A leucine on one helix of the target, a YjcQ family protein from Lysinibacillus, offers a greasy side chain amid acidic neighbours, and a 71-residue helical minibinder closes around it. Every structure and binding effect described here is computed, and nothing has been measured.

The target sequence is: MVEEKLKLIYKIVNDLERGKQPTNNDYEIDQELFGEMLDIIQLEGLVHGAVVQRAGRENKVMYVQTKNAKVTIPGLNYLKENKPQD

The starting binder is: SRRAESRFLRRLFRFARRAARRGDSRNDRQIIGRLESALRLLESEEEKSREIRQTIRQIRIALRILRRRAQ

The two are predicted to dock like this:
């Protein structure tokens, strides 16, 4: 469901803002889904500098790097606007 | 929530439309990859609202235009 993926997007952006370097295992998802989430996060302009490397005929995610990922000003606003009640 | 979902979908729709109109060949391959990820996410929904279907349609249009420019 889109709502579940929005919760995942929020959690990833929040972890990056706190200086963490999350991996797919931190969210119990596979690397392909994690790369897709980071693609969407960066398309929305919330984060830049994450690496989602794809290769091969199926254009699959080969690796993800978040060490240089920075939350943008729109990303900070997103976190404020979508903060969970708890 | 429905409002957060709607805002997310509207931003995605606008980004897809803008990418199709403006085109910056230096970033087209990266933009194509990110739009494909968004398309896969939306297409995986079991029940697609009208807004989801409209966003999917706009992403597909943008991908067609961008792929032609990348040739």

That leucine is target L43, contacted by binder L12 and F15 from helix 1 and by R34 and L35 from helix 2. Binder F8 and L41 cover the adjoining surface around target I40. The rim is polar: binder R11 and R40 form salt bridges with target E44 and E36, S37 hydrogen-bonds to target D39 and R54, and E45 meets the backbone of target M1 and V2.

The first variant combines R11->E, S37->Y and E46->Q, and predicted binding is much weaker. The binder shifts to another pose, losing the salt bridge to target E44 and the hydrogen bonds of S37. Loop position 46 has no steady contact either way. Charge repulsion at 11 and bulk at 37 are both plausible causes.

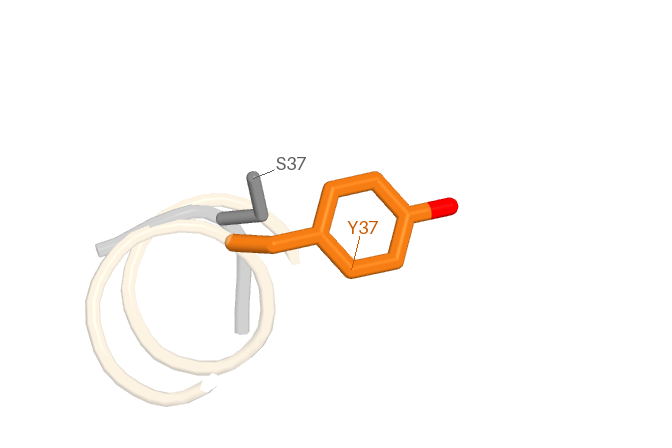
S37->Y, with the old binder laid onto the new pose and no target residue near enough to draw; close-ups show old side chains in gray, new ones in orange and target residues in blue. Each close-up shows one of several predicted models, with close polar atoms joined by dashes; the discussion ignores those that don't recur across predictions.

With L12->V, F15->Y and I61->H, predicted binding is stronger. V12 and Y15 both still rest on target L43, though Y15 gives up the contact with target E44, and position 61, in helix 3, stays off the interface. Binder F8 also loses target I9, and L35 loses target L43. These contacts do not explain the gain, and no single mutation can claim it. All three carry forward in the best design so far.

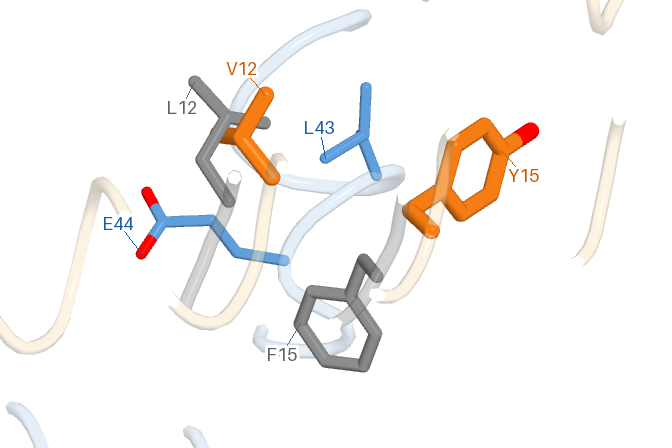
F15->Y and L12->V beside target L43 and E44.

S6->R leaves predicted binding essentially unchanged. Neither side chain at this helix 1 position holds the target, so S6 stays. The salt bridge from binder R11 to target E44 drops out without evident cost, which suggests it is dispensable.

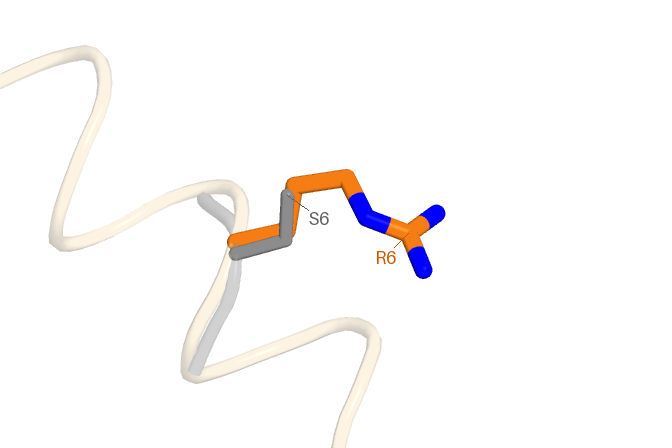
S6->R, with no target residue close enough to draw.

Predicted binding weakens with L41->W. The leucine in helix 2 lies against target K5 and I40, and tryptophan adds target M1, L6 and I9. More contact need not mean a better fit, and the indole is probably too large to settle comfortably here.

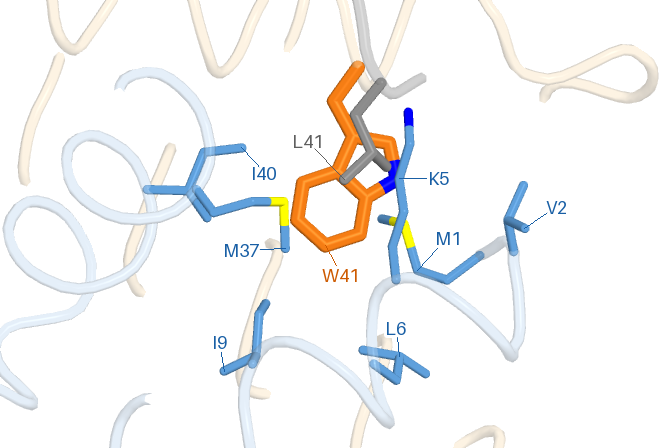
L41->W among target M1, V2, K5, L6, I9, M37 and I40.

R11->K, L41->F and S44->D together make little difference to predicted binding. K11 touches target E44 without the salt bridge, F41 adds target V2 and M37, and D44 turns a glancing contact with target M1 into a salt bridge with target K5. Gains and losses may cancel, and none of the three is kept.

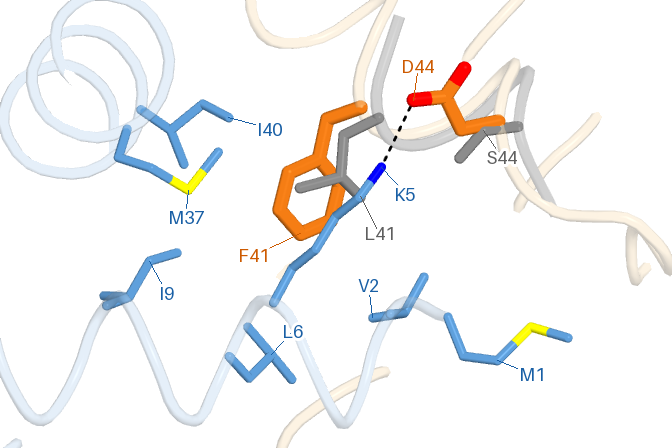
L41->F and S44->D near target V2, K5, M37 and I40.

S37->F alone makes predicted binding much weaker, and the complex can no longer be modelled reliably. The serine on helix 2 tucks against target E36, D39 and I40 while hydrogen-bonding to D39 and R54. Phenylalanine cannot make those bonds and probably has no room, which would also fit the earlier tyrosine.

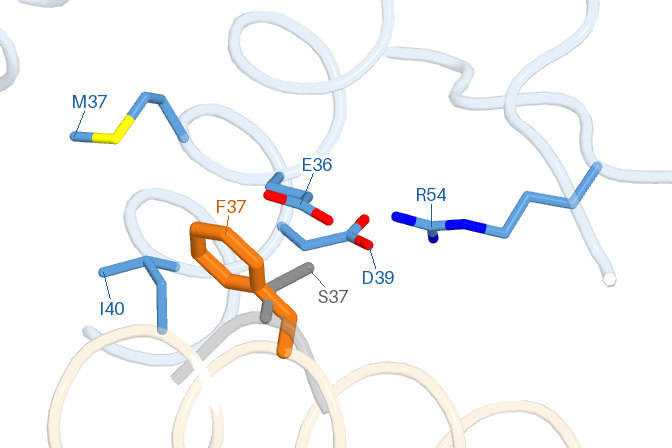
S37->F beside target E36, D39, I40 and R54.

For R34->E, predicted binding is far weaker, with no dependable pose. The arginine lies along target D39, Q42 and L43. Glutamate shortens that reach and brings negative charge toward D39, so I infer that length, charge or both matter on this stretch of helix 2.

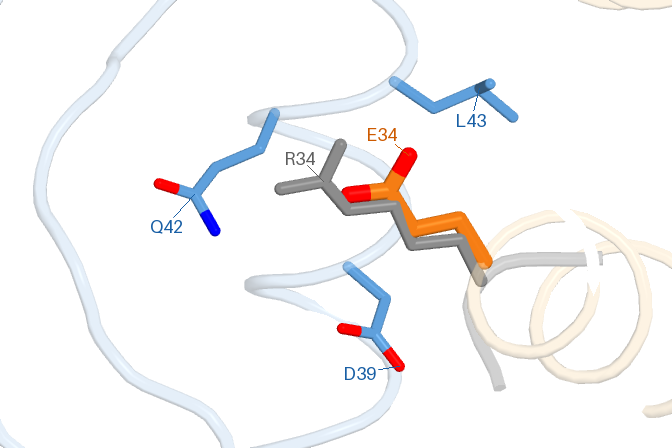
R34->E against target D39, Q42 and L43.

Predicted binding holds steady with R29->K. The lysine loses the hydrogen bond that arginine makes from helix 2 to target N59, while binder F8 picks up target V2. That loop contact appears to contribute little, and the mutation is left behind.

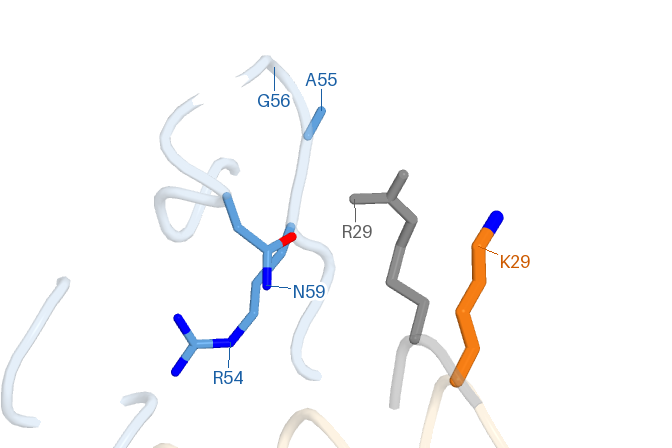
R29->K near target R54, A55, G56 and N59.

I32->E gives about the same predicted binding. The isoleucine, also in helix 2, only grazes target N59, and glutamate makes no lasting contact. Binder F8 again gains target V2. Position 32 looks peripheral, and I32 remains.

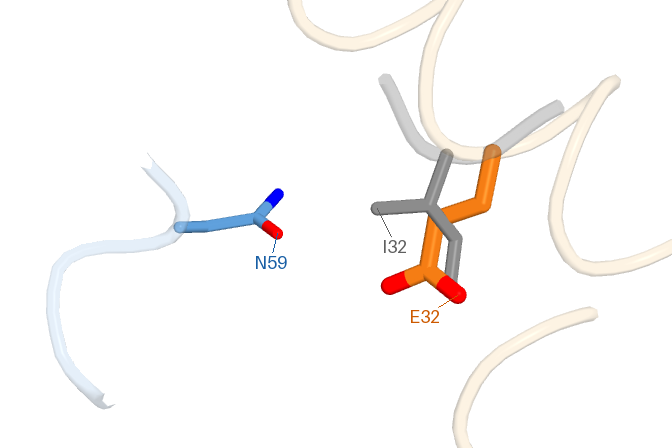
I32->E next to target N59.

Combining F8->W, S37->F and E45->K leaves predicted binding much weaker. With no trustworthy pose, we can only say what is put at risk: the fit of F8 against target L6, I40 and E44, the serine's hydrogen bonds, and the hold of E45 on target V2. S37->F is damaging enough alone, so this says little about the other two.

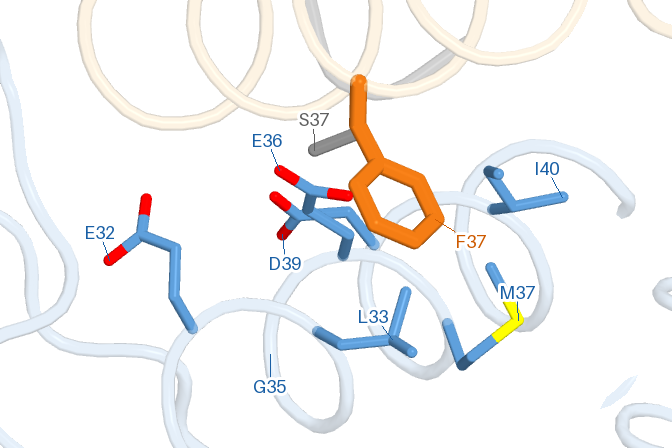
S37->F near target E36, M37, D39 and I40, with the variant laid onto the earlier design's pose.

The variant with R29->E, R40->K and E45->R has much weaker predicted binding. E29 still reaches target N59 through a backbone hydrogen bond, and K40 keeps the salt bridge to target E36, but R45 lets go of target M1 and V2. Helix 1 loosens too, with binder E5, F8 and R11 losing their links to target V2, L6 and E44 respectively. Position 45 is the likeliest culprit, though it is not isolated here.

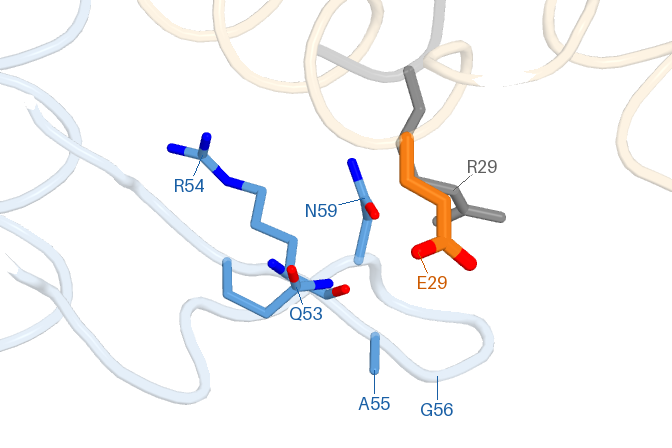
R29->E beside target Q53, R54, A55, G56 and N59.

R11->H, E36->R and R40->D yield weaker predicted binding. H11 trades the salt bridge for hydrogen bonds to the backbone of target L43 and E44, and binder R36, like the glutamate before it, only skims the loop around target N59. D40 faces target E36 with like charge where arginine formed a salt bridge, a plausible source of the loss.

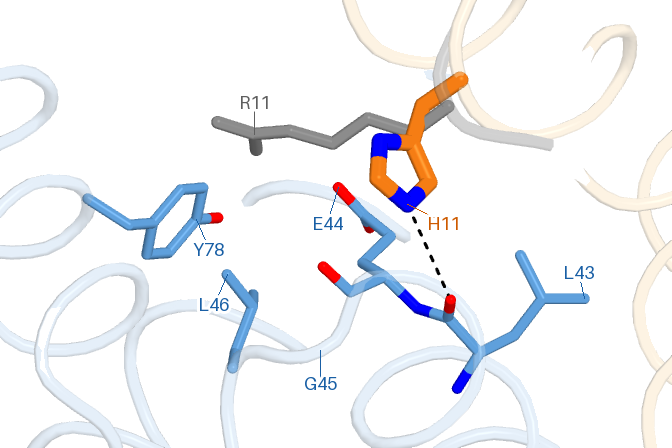
R11->H near target L43, E44, G45, L46 and Y78.

Predicted binding is far weaker with F8->W, R29->V and E45->R, and no reliable pose emerges. Valine cannot supply the side-chain hydrogen bond to target N59, though losing it cost little before. Crowding by W8 near target L6 and I40, or loss of the E45 contact with target V2, seems more likely, but the two cannot be separated.

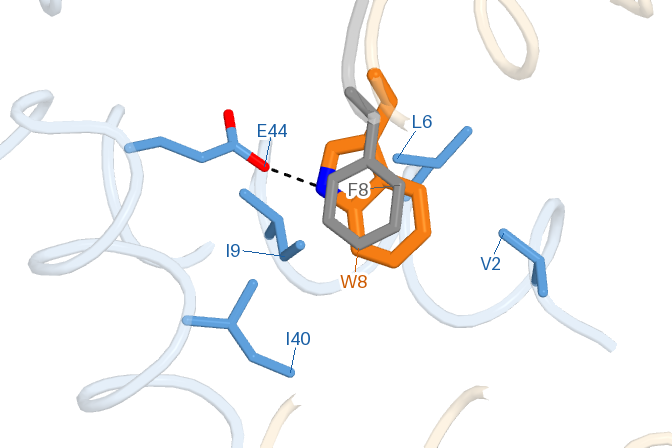
F8->W among target V2, L6, I9, I40 and E44.

With S1->A, R11->I and S37->F, predicted binding is again much weaker and the placement uncertain. The terminal serine only brushes target E3, and isoleucine cannot pair with target E44 as arginine does. Still, phenylalanine at 37 is sufficient to account for the result.

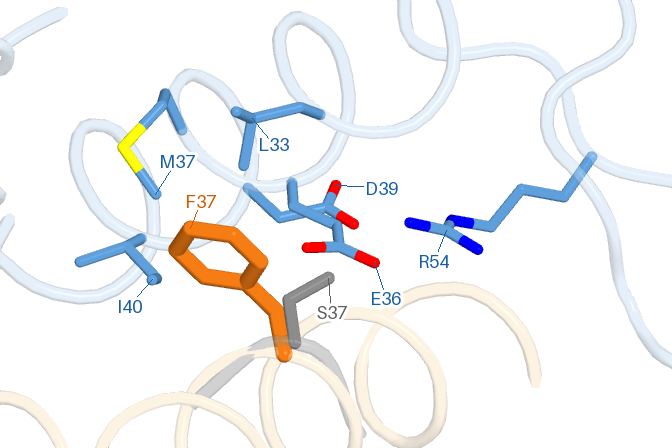
S37->F near target E36, D39, I40 and R54, with the variant laid onto the earlier design's pose.

G33->P strengthens predicted binding and gives the best design so far. Glycine sits at the margin of target D39, R54 and N59, and proline only grazes the first two. Binder L35 regains target L43 as V12 loses it, and R40 lies less closely on target E36. The contacts offer no clear reason, but replacing a flexible glycine may steady this part of helix 2.

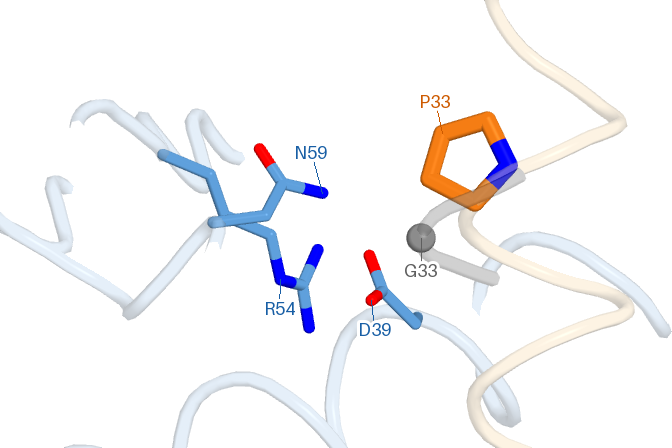
G33->P near target D39, R54 and N59.

On its own, E45->K makes predicted binding much weaker. Lysine still touches target V2 but loses the hydrogen bond to its backbone and the contact with target M1. A carboxylate is well suited to accept bonds from exposed amides at the start of a helix, whereas a positive side chain is not. That would fit the arginine variants too.

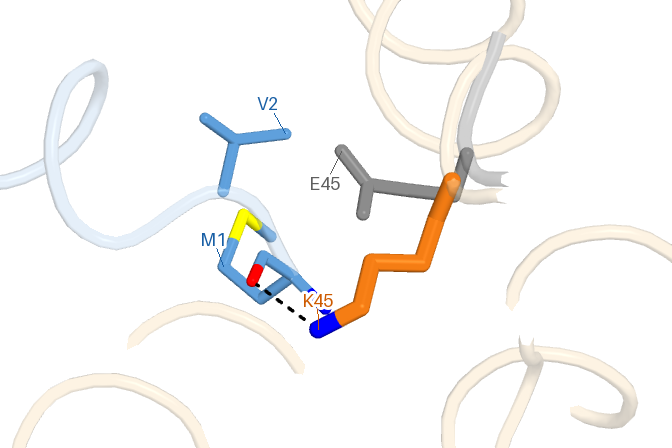
E45->K beside target M1 and V2.

Weaker predicted binding follows R40->Y. Tyrosine lies against target E36 but cannot form the salt bridge. Neither relief from the like charge of target R54 nor a new bridge from binder R7 to target E81 makes up the difference, suggesting that the pairing with E36 is worth having.

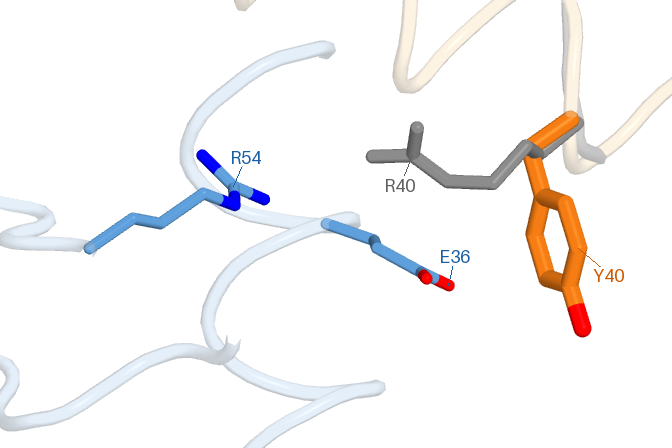
R40->Y near target E36 and R54.

Predicted binding grows stronger with P33->N, which carries forward into the best design so far. Where proline only skims the surface, asparagine settles against target R54 and hydrogen-bonds to target N59. Binder V12 returns to target L43 as L35 withdraws, and binder E5 comes near the like charge of target E3. A small amide probably suits this polar corner while remaining less flexible than glycine.

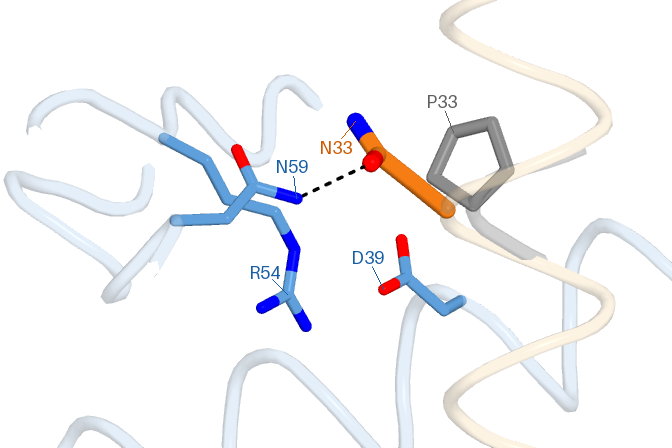
P33->N beside target D39, R54 and N59.

Y15->Q, L35->D and E45->F produce much weaker predicted binding, without a credible pose. The first two put polar groups where Y15 rests on target L43 and L35 just reaches it. The third removes the carboxylate that bonds to the backbone of target V2. Any of them could contribute.

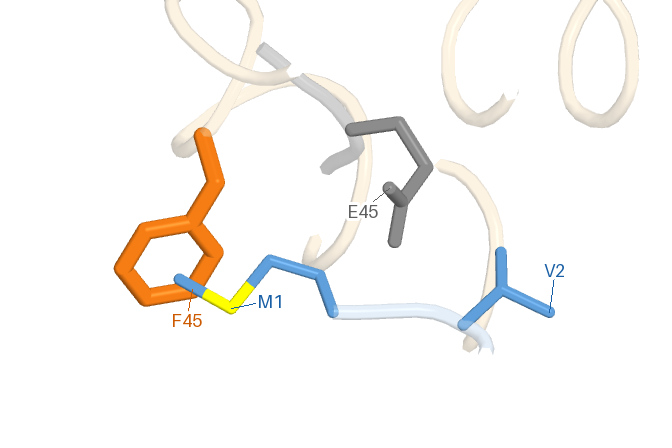
E45->F near target M1 and V2, with the variant laid onto the earlier design's pose.

The best design overall carries L12->V, F15->Y, G33->N and I61->H. Its predicted binding is much stronger than that of the starting binder, and its interface is modelled with confidence.

Its sequence is: SRRAESRFLRRVFRYARRAARRGDSRNDRQIINRLESALRLLESEEEKSREIRQTIRQIRHALRILRRRAQ

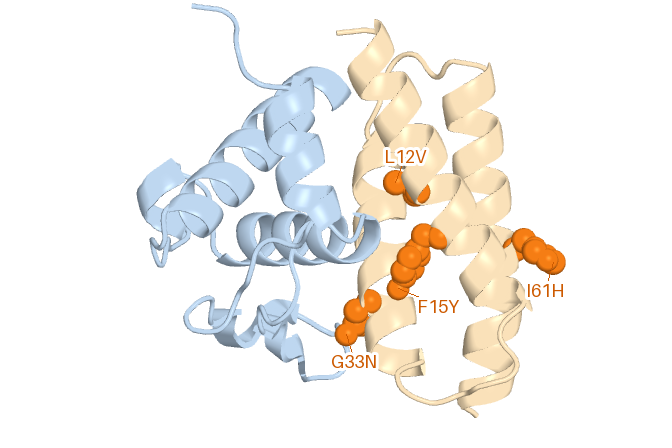
The final complex, with the target pale blue, the binder pale orange and side chains that differ from the start as orange spheres.

For this target, the predictions favor a moderately sized hydrophobic centre with a closely matched polar rim. Binder V12 and Y15 cover target L43, and F8 and L41 cover the surface around target I40, although only position 41 is tested alone, and it disfavors tryptophan. The clearest preferences are a small hydrogen-bonding serine at binder 37 for target D39 and R54, a long positive arginine at 34 along target D39 to L43, and glutamate at 45 for the backbone of target V2. Arginine at 40 usefully pairs with target E36, and asparagine at 33 engages target R54 and N59. Binder positions 6, 29 and 32 tolerate the single mutations tried. The models argue against aromatic rings at 37, negative charge at 34, positive charge at 45, and giving up the positive charge at 40.